How does a small protein hold on to a surface made largely of β-strands? An exposed strand edge offers backbone groups that need hydrogen-bond partners, while the face of a sheet offers side chains that must be covered with a matching shape. Our target is an avidin family protein from Massilia sp. Mn16-1_5, and our binder is a 90-residue minibinder. Every structure and every verdict on binding here comes from a computed prediction, not a measurement.

The target sequence is: MAYEYSVANALAATPADLVGRWSSASQTLTIAADGTVTGMLAHASIGSCIVSGTVVSAAPGTSRNAFDLTLTGTALQNSYCDMEGRSAQAFKAAITFANTSQNGVPFYRRALTVFGVVIGGWTVGELIKD

The starting binder is: SEEEEIIEFLKRLRELLPRAKEEDEELEILIFKFKNKNGNVYSVFVFSDDDDHKFEVFFMSNSGVSVYTMRAEDAVITRYSGRVSVVFRQ

Structure prediction before any mutation:
Amino acid sequence: MAYEYSVANALAATPADLVGRWSSASQTLTIAADGTVTGMLAHASIGSCIVSGTVVSAAPGTSRNAFDLTLTGTALQNSYCDMEGRSAQAFKAAITFANTSQNGVPFYRRALTVFGVVIGGWTVGELIKD
Amino acid sequence: SEEEEIIEFLKRLRELLPRAKEEDEELEILIFKFKNKNGNVYSVFVFSDDDDHKFEVFFMSNSGVSVYTMRAEDAVITRYSGRVSVVFRQ
């Protein structure tokens, strides 16, 4: 087996770096300057959730590339969302670099990778900065 | 097995992470790339909690994600899956 540190460990990042919209084919998070988070998370283990909440640095006062999201969720009409009816759920996040290569040409983009354990399952998403 | 390699890696992390935390008390996340002997590549995200020496480790690949928790002074490693599960290893 082999392992190595990711270059993302060296990235200095603050909540200001999260401002904007991050998306994948099925998920979107929009983060405001005041740390307000809105969007949609979708994963086989949680269903489809309209989410809202907040994000803060996991190490306040530092430029560590680590963030805590506190989110609540509700289901779309006639669908399932494991987060609905539950207290706010904690997620971890970091800025990573996604390889979005086309036709064999590598092209790296900033991504917000979001993950955590929720009651009934957990969710993981790599959301590309719009 | 692939899981035996993951557990072996987690045992190494369990030994290293307390020292890394002592050297950098603000350490909240470490990110690794892990490659097993079959050539499967994982992005690995490690989170730590100062209060109870608990580490949550996420292994992310094209086929999905596995979540493990462990404590620095505990021989037990617990695995979660897309359905919550508990697995003990020494």
């Amino acid at each position: 087996m082999a392992y190595e540190y990711s270059v993302a460990n060296a990235l200095a990042a603050t909540p200001a770096d999260l401002v904007g919209r991050w998306s994948s084919a099925s998920q979107t998070l929009t983060i405001a300057a005041d740390g307000t988070v809105t969007g949609m998370l979708a994963h086989a283990s949680i269903g489809s959730c309209i989410v809202s909440g907040t994000v803060v640095s996991a190490a306040p006062g530092t430029s560590r590339n680590a963030f805590d999201l506190t989110l609540t969720g509700t289901a779309l009409q006639n669908s399932y969302c494991d987060m609905e009816g539950r207290s706010a759920q904690a997620f971890k996040a970091a800025i990573t670099f996604a390889n979005t290569s086309q036709n064999g040409v590598p092209f790296y983009r900033r991504a917000l990778t979001v993950f955590g354990v929720v009651i009934g399952g957990w969710t993981v998403g790599e959301l590309i900065k719009d | 097995s692939e899981e035996e390699e993951i557990i072996e890696f987690l045992k190494r992390l369990r030994e290293l992470l307390p020292r890394a935390k002592e050297e950098d008390e603000e350490l909240e996340i470490l990110i690794f790339k892990f490659k097993n002997k079959n050539g499967n590549v994982y992005s690995v995200f490690v989170f730590s909690d100062d209060d109870d020496h608990k580490f949550e480790v996420f292994f992310m690949s094209n086929s999905g994600v596995s979540v493990y928790t462990m404590r620095a002074e505990d021989a037990v490693i617990t695995r979660y899956s897309g359905r919550v599960s508990v697995v003990f290893r020494q």

Each design mutates the running best, initially this starting binder, and is compared with it.

In the binder's first strand, I31 hydrogen-bonds to target S6 and N9, and K35 pairs its backbone with target A2. Farther off, Y80 grazes target W122. Can you tell me whether I31L/K35R/Y80Q improves or worsens predicted binding? It worsens it. The hydrogen bonds survive, L31 packs against target A8 and N9 instead of S6, and Q80 brushes target V117 and W122. These contacts do not explain the decline.

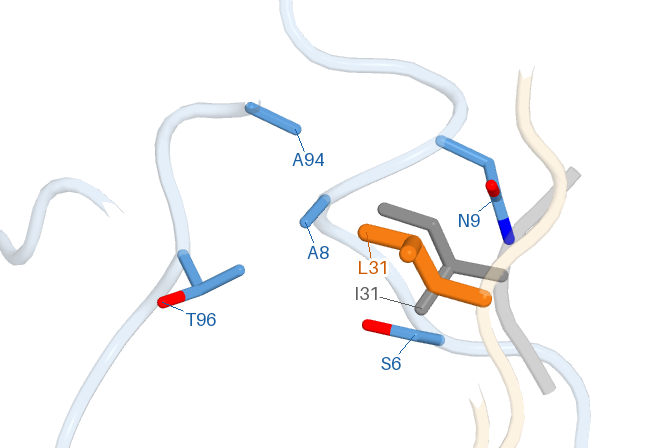
Binder I31L beside target S6, A8 and N9, with the old side chain gray, the new one orange and target residues blue. In every panel, a dashed line is a polar contact in that particular model; the text follows the consensus of the predictions, so the two can differ.

Binder E28 rests on target A58 and A59, K33 pairs its backbone with target E4, and F45 covers target T96, T113 and F115. Could E28R/K33E/F45L weaken the interaction? Yes, it likely weakens it greatly. No reliable complex emerges, so we can only infer causes: E33 may repel target E4, and leucine may cover too little of the sheet.

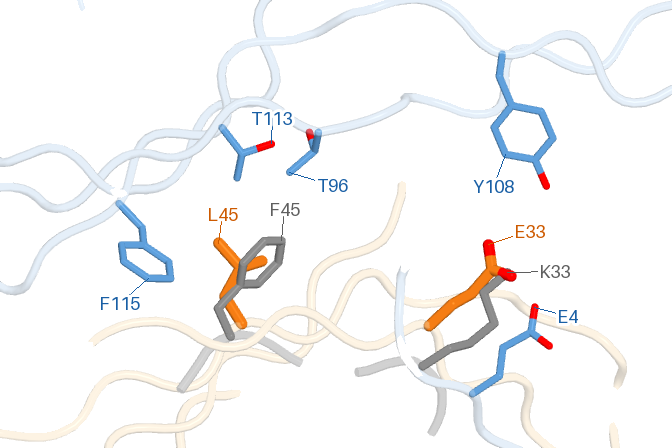
Binder K33E and F45L with target E4, T96, T113 and F115.

Binder R12 and F34 both lie against target M1, and F45 sits on the patch around target F115. Does R12G/F34Y/F45L leave binding intact? No, it is predicted to impair it severely, and the binder has no trustworthy placement. Glycine may loosen the helix that holds position 12, and the ring at 45 is missing again.

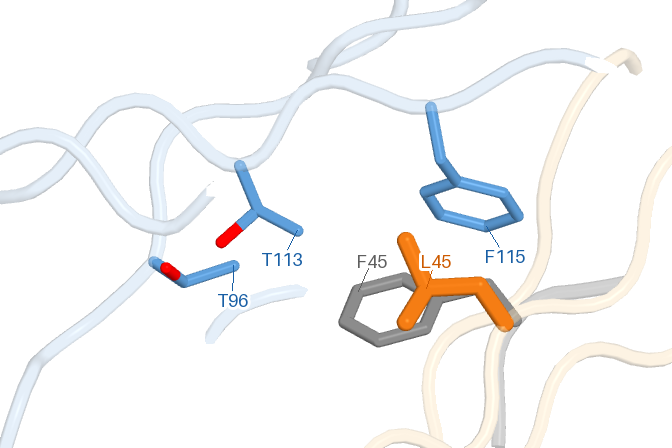
Binder F45L with target T96, T113 and F115.

Binder E8 touches target M1, while I31 and K33 pair with target S6 and E4. Does E8K/I31V/K33Q cost us anything? Yes, much of the predicted binding is lost, and the docking becomes uncertain. Valine and glutamine can make the same backbone bonds, so side-chain packing or charge may be responsible.

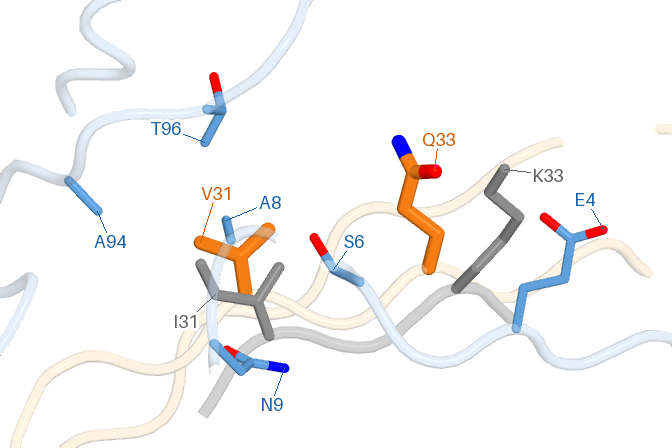
Binder I31V and K33Q with target E4, S6, A8 and N9.

Binder L16 skims target Y3, F32 lies along target Y3, E4 and Y5, and V67 meets target W122. Should L16F/F32E/V67L improve or worsen binding? The prediction is far worse, with no dependable pose. A plausible culprit is E32, which puts a carboxylate into an aromatic environment beside the acidic target E4.

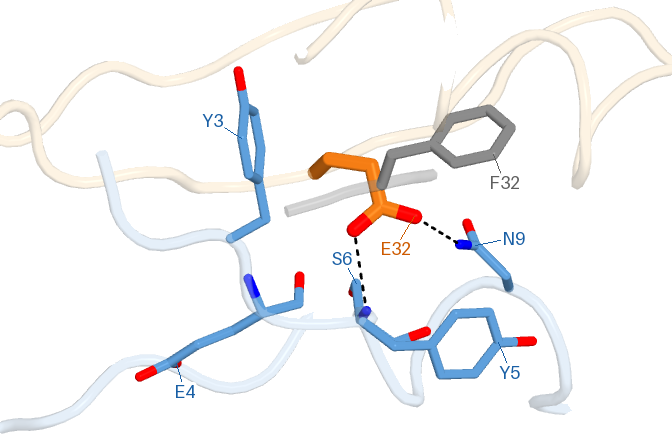
Binder F32E with target Y3, E4 and Y5.

Binder F9 covers target M1 and Y3, I29 touches target A66, and F45 lies over target T96, T113 and F115. Could F9I/I29V/F45Y weaken the interaction? Yes, it likely does. The model cannot place the binder confidently. Shrinking F9 might uncover the target's N-terminus, but we cannot separate that from the other mutations.

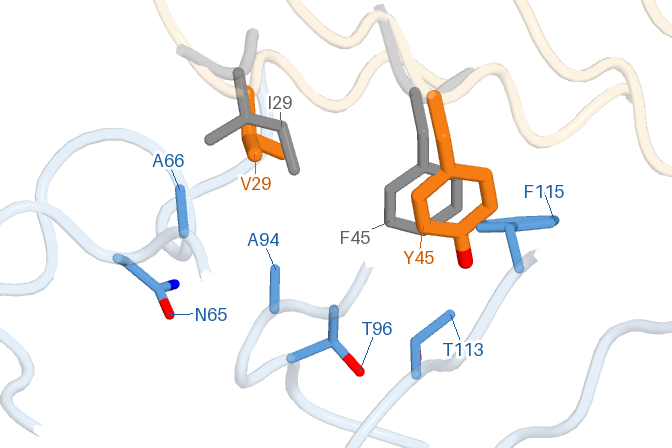
Binder I29V and F45Y with target A66, T96, T113 and F115.

Binder L30 leans on target Y5, K33 runs alongside target E4, and F45 contacts target F115 and its neighbors. Does L30F/K33E/F45Y leave binding intact? No, modelled binding falls sharply, leaving no credible complex. Phenylalanine may crowd target Y5, and E33 again brings like charges together.

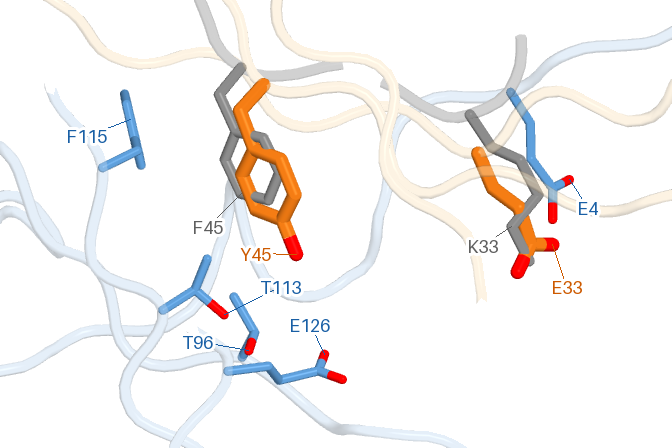
Binder F45Y and K33E with target E4, T96, T113 and F115.

Binder E5 just reaches target M1, and L30 and K33 meet target Y5 and E4. Does E5L/L30I/K33S cost us anything? Yes, a great deal of predicted binding, and the pose is unresolved. Serine adds no negative charge, so losing the lysine may matter in itself, though branching at position 30 could also disturb the packing.

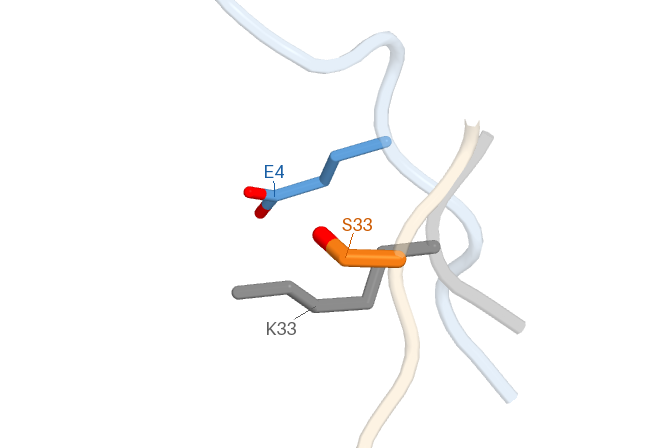
Binder K33S with target E4.

Binder E8 contacts target M1, K33 pairs with target E4, and V65 sits against target W122 and V124. Can you tell me which way E8V/K33D/V65L moves predicted binding? Far downward, with no reliable arrangement to inspect. Aspartate may repel target E4, and leucine may fit poorly where the compact valine sits.

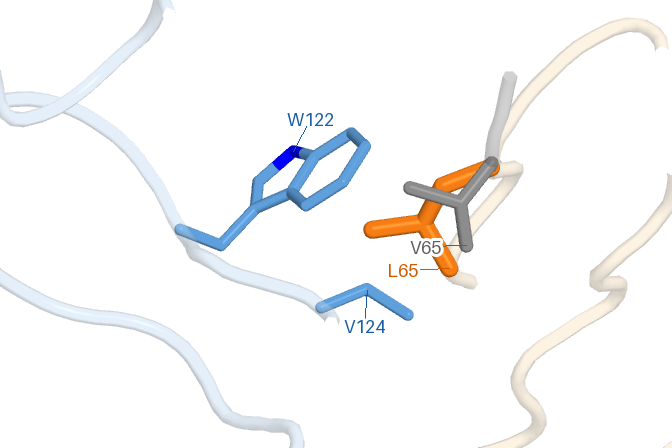
Binder V65L, laid onto the earlier design's pose, with target W122 and V124.

Binder F45 and F58 share target F115, with F58 also covering target G116, while Y80 grazes target W122. Could F45L/F58V/Y80R weaken the interaction? Yes, it is expected to weaken it greatly, and no convincing pose remains. Removing these rings probably strips away much of the nonpolar cover over the sheet.

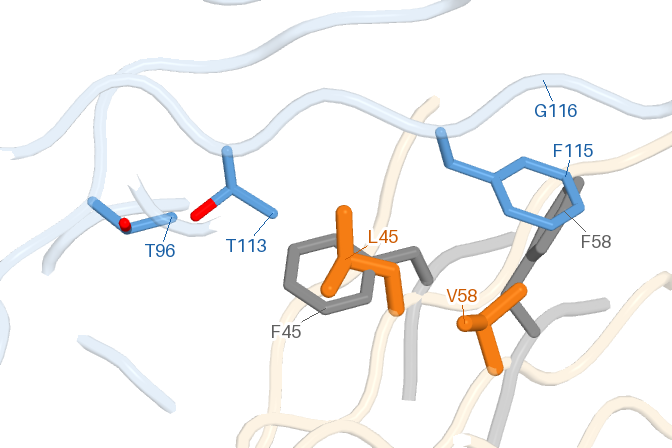
Binder F45L and F58V with target T96, T113, F115 and G116.

Binder I29 touches target A66, F45 covers target T96, T113 and F115, and E56 has no steady partner. Does I29V/F45Y/E56H leave binding intact? Yes, and the prediction improves greatly, so this becomes the running best. V29 reaches target K92 and F115 as well as A66, Y45 keeps target T113 and F115, and H56 packs against target V117. Binder F58 also gains target V124, suggesting a closer fit across the sheet. I29V and F45Y fared poorly alongside F9I, so keeping F9, adding H56, or both may make the difference.

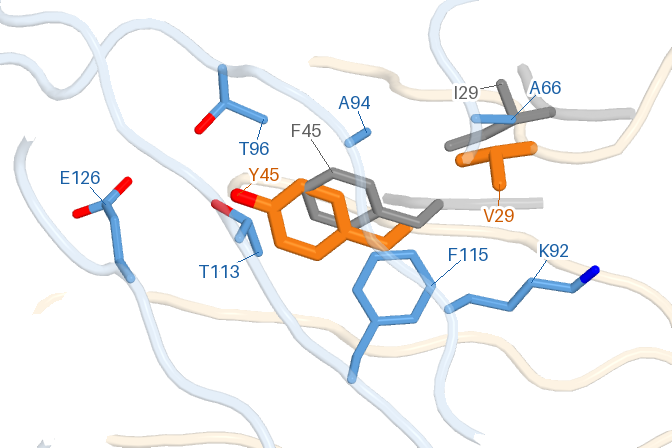
Binder I29V and F45Y with target A66, K92, T113 and F115.

In this new running best, R12 only brushes target M1 and Y3, H56 touches target V117, and V65 meets target W122 and V124. Does R12Y/H56F/V65R cost us anything? Yes, the predicted loss is large. Y12 packs on target M1 and Y3 and hydrogen-bonds to the latter, and F56 retains target V117. But R65 finds no steady partner, and binder F58 loses target V124. A long, charged side chain probably suits this nonpolar patch badly.

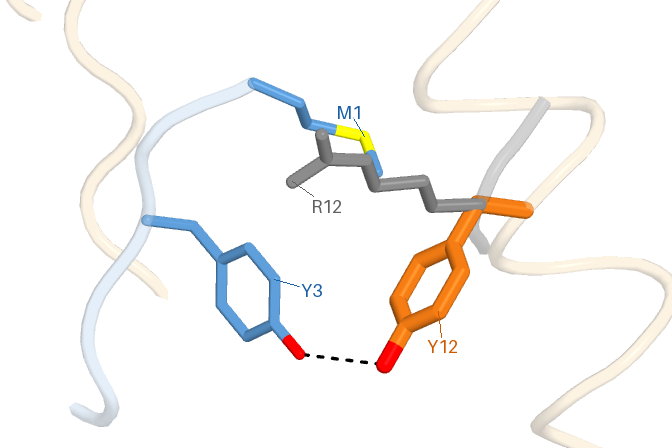
Binder R12Y with target M1 and Y3.

Binder E26 touches target T62, F32 spans target Y3 to Y5, and K33 pairs with target E4. Should E26Q/F32Y/K33V improve or worsen binding? It is predicted to worsen it greatly. Q26 forms a backbone hydrogen bond with target R64, Y32 keeps only target Y5, and V33 preserves the strand pairing. Backbone bonds alone seem insufficient; the missing positive charge or the added hydroxyl may be the trouble.

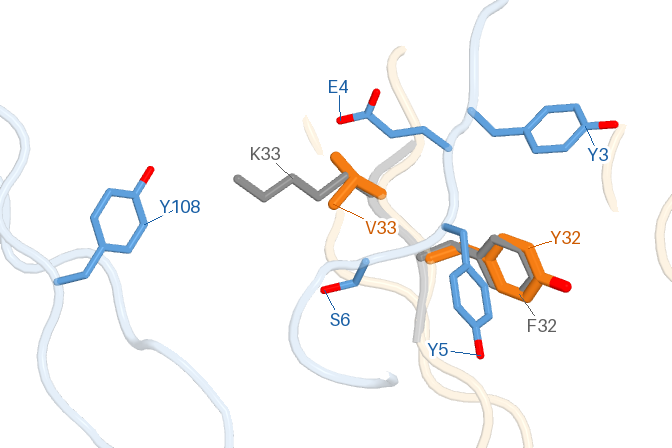
Binder F32Y and K33V with target Y3, E4 and Y5.

Binder E5 and E8 lie at target M1, the former only lightly, while F58 spreads across target F115, G116, V117, W122 and V124. Could E5S/E8D/F58N weaken the interaction? Yes, the computed drop is steep, and the pose becomes unreliable. A small polar amide is probably a poor substitute for a ring in such nonpolar surroundings.

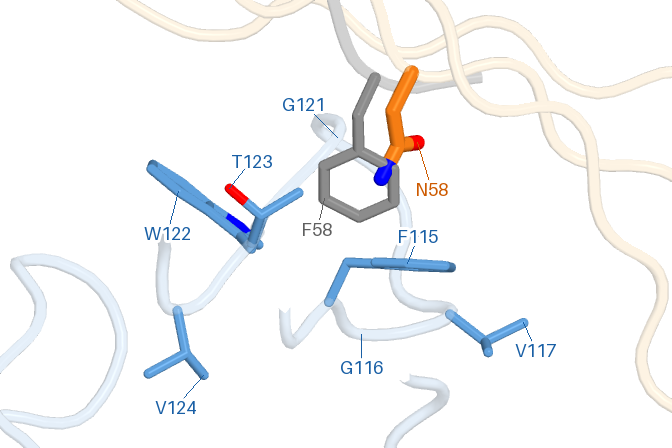
Binder F58N with target F115, G116, V117, W122 and V124.

Binder R12 skims target M1 and Y3, F32 lies along target Y3, E4 and Y5, and K37 hardly reaches target M1. Does R12I/F32L/K37D leave binding intact? Yes, and predicted binding improves, so we carry these mutations forward in the running best. I12 packs against target Y3, L32 keeps only target Y5, and D37 hydrogen-bonds to the backbone of target M1, which binder E8 no longer packs against. A carboxylate may suit the chain's amino end, and isoleucine the tyrosine ring, but neither is tested alone.

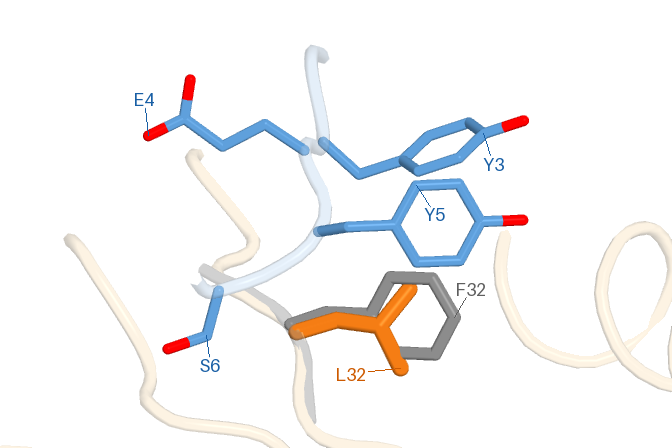
Binder F32L with target Y3, E4 and Y5.

Now binder L32 touches target Y5, V65 sits on target W122 and V124, and R83 grazes target G120. Does L32F/V65L/R83Q cost us anything? Yes, some predicted binding is lost. F32 regains target E4, L65 trades target V124 for T123, and Q83 has no steady contact. Binder Y80 gains target G120, but V29 loses target K92. The longer leucine at 65 may shift the binder's seat on the sheet.

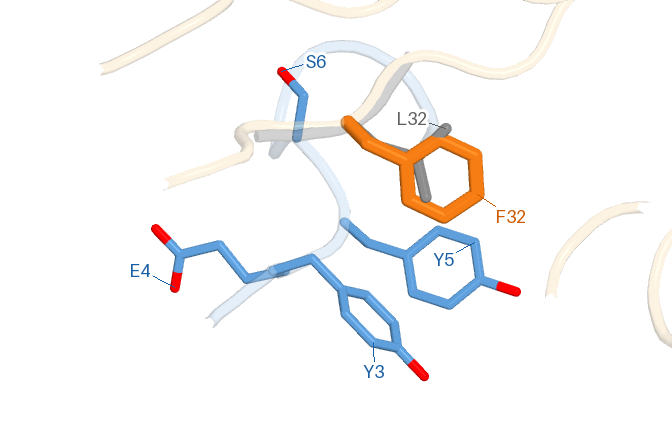
Binder L32F with target Y3, E4 and Y5.

Binder D24 forms a salt bridge with target R64. E28 forms another with target K92 while touching target A58, and H56 meets target V117. Can you tell me whether D24E/E28Y/H56R improves or worsens predicted binding? It worsens it greatly. E24 has no steady partner, Y28 lies on target A58, A59 and R64, and R56 scarcely reaches target V117. Both salt bridges are gone, and the new packing apparently cannot compensate.

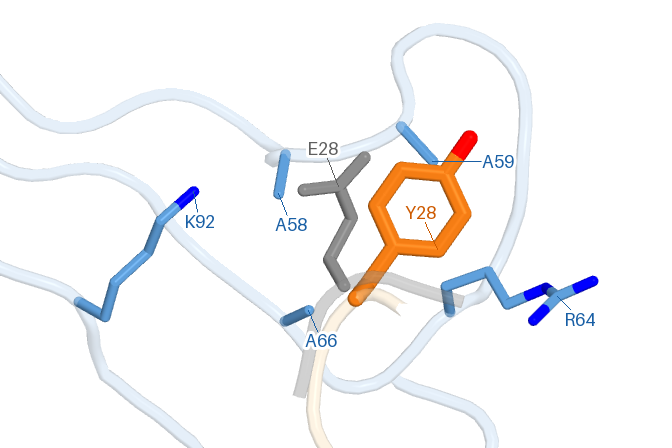
Binder E28Y with target A58, A59, R64 and K92.

Binder F9 covers target M1 and Y3, E28 touches target A58 and bridges to K92, and S85 has no steady contact. Could F9I/E28V/S85I weaken the interaction? Yes, it likely does. I9 keeps only target M1, V28 settles against target A59, R64 and A66, and I85 remains unengaged. The binder's helix gains some contacts, but V29 loses target K92 and F115, and D37 loses its hydrogen bond. Giving up both the ring and the charge pair probably loosens the fit.

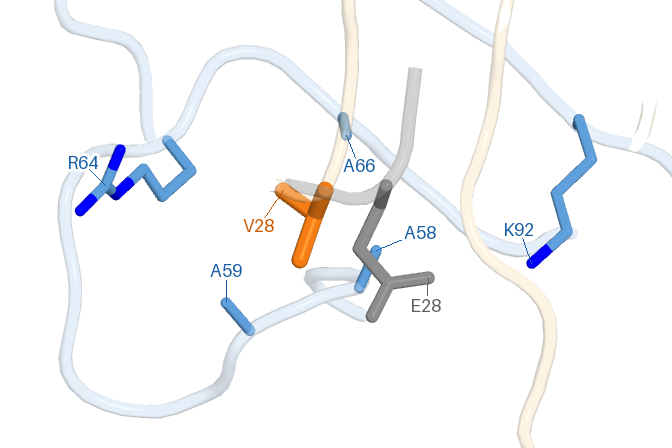
Binder E28V with target A59, R64, A66 and K92.

Binder E5 brushes target M1, E28 pairs with target K92, and F58 covers target F115, G116, V117 and W122. Does E5Q/E28L/F58M leave binding intact? No, it is predicted to impair it badly. Q5 still only brushes target M1, and L28 has no steady partner. M58 touches target F115, W122 and V124 but leaves G116 and V117. A flexible chain may cover this patch less well than a flat ring, and the salt bridge is lost too.

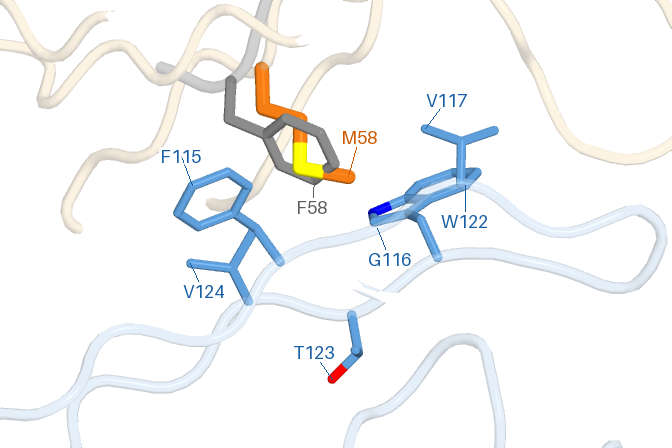
Binder F58M with target F115, G116, V117, W122 and V124.

The best design overall therefore combines I29V/F45Y/E56H with R12I/F32L/K37D. It is predicted to bind far better than the starting binder, with a confidently modelled interface.

Its sequence is: SEEEEIIEFLKILRELLPRAKEEDEELEVLILKFKNDNGNVYSVYVFSDDDDHKFHVFFMSNSGVSVYTMRAEDAVITRYSGRVSVVFRQ

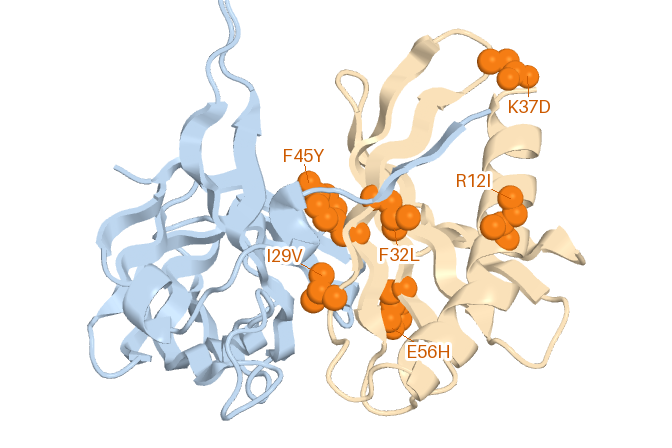
The final complex, with the target pale blue, the binder pale orange and side chains that differ from the start as orange spheres.

So what does this target want? Because the mutations come in groups, preferences at single positions remain inferences. The predictions favor a binder strand whose I31, K33 and K35 pair with target S6, E4 and A2. They favor lysine at 33, since every design replacing it fares far worse. Around that strand, they favor nonpolar cover: F9 and I12 on target Y3, L30 and L32 on target Y5, and F34 on target M1, with D37 bonding to the backbone of M1.

On the sheet, the predictions favor aromatic binder residues Y45, F47 and F58 around target F115, with compact V29 beside them and H56 on target V117. They favor the nonpolar M60, V65 and V67 over target W122 and V124, and the acidic D24 and E28 opposite target R64 and K92. What they disfavor is an acid at binder position 32 or 33, loss of the ring at 9, 45 or 58, a longer or charged side chain at 65, and salt bridges traded for extra packing.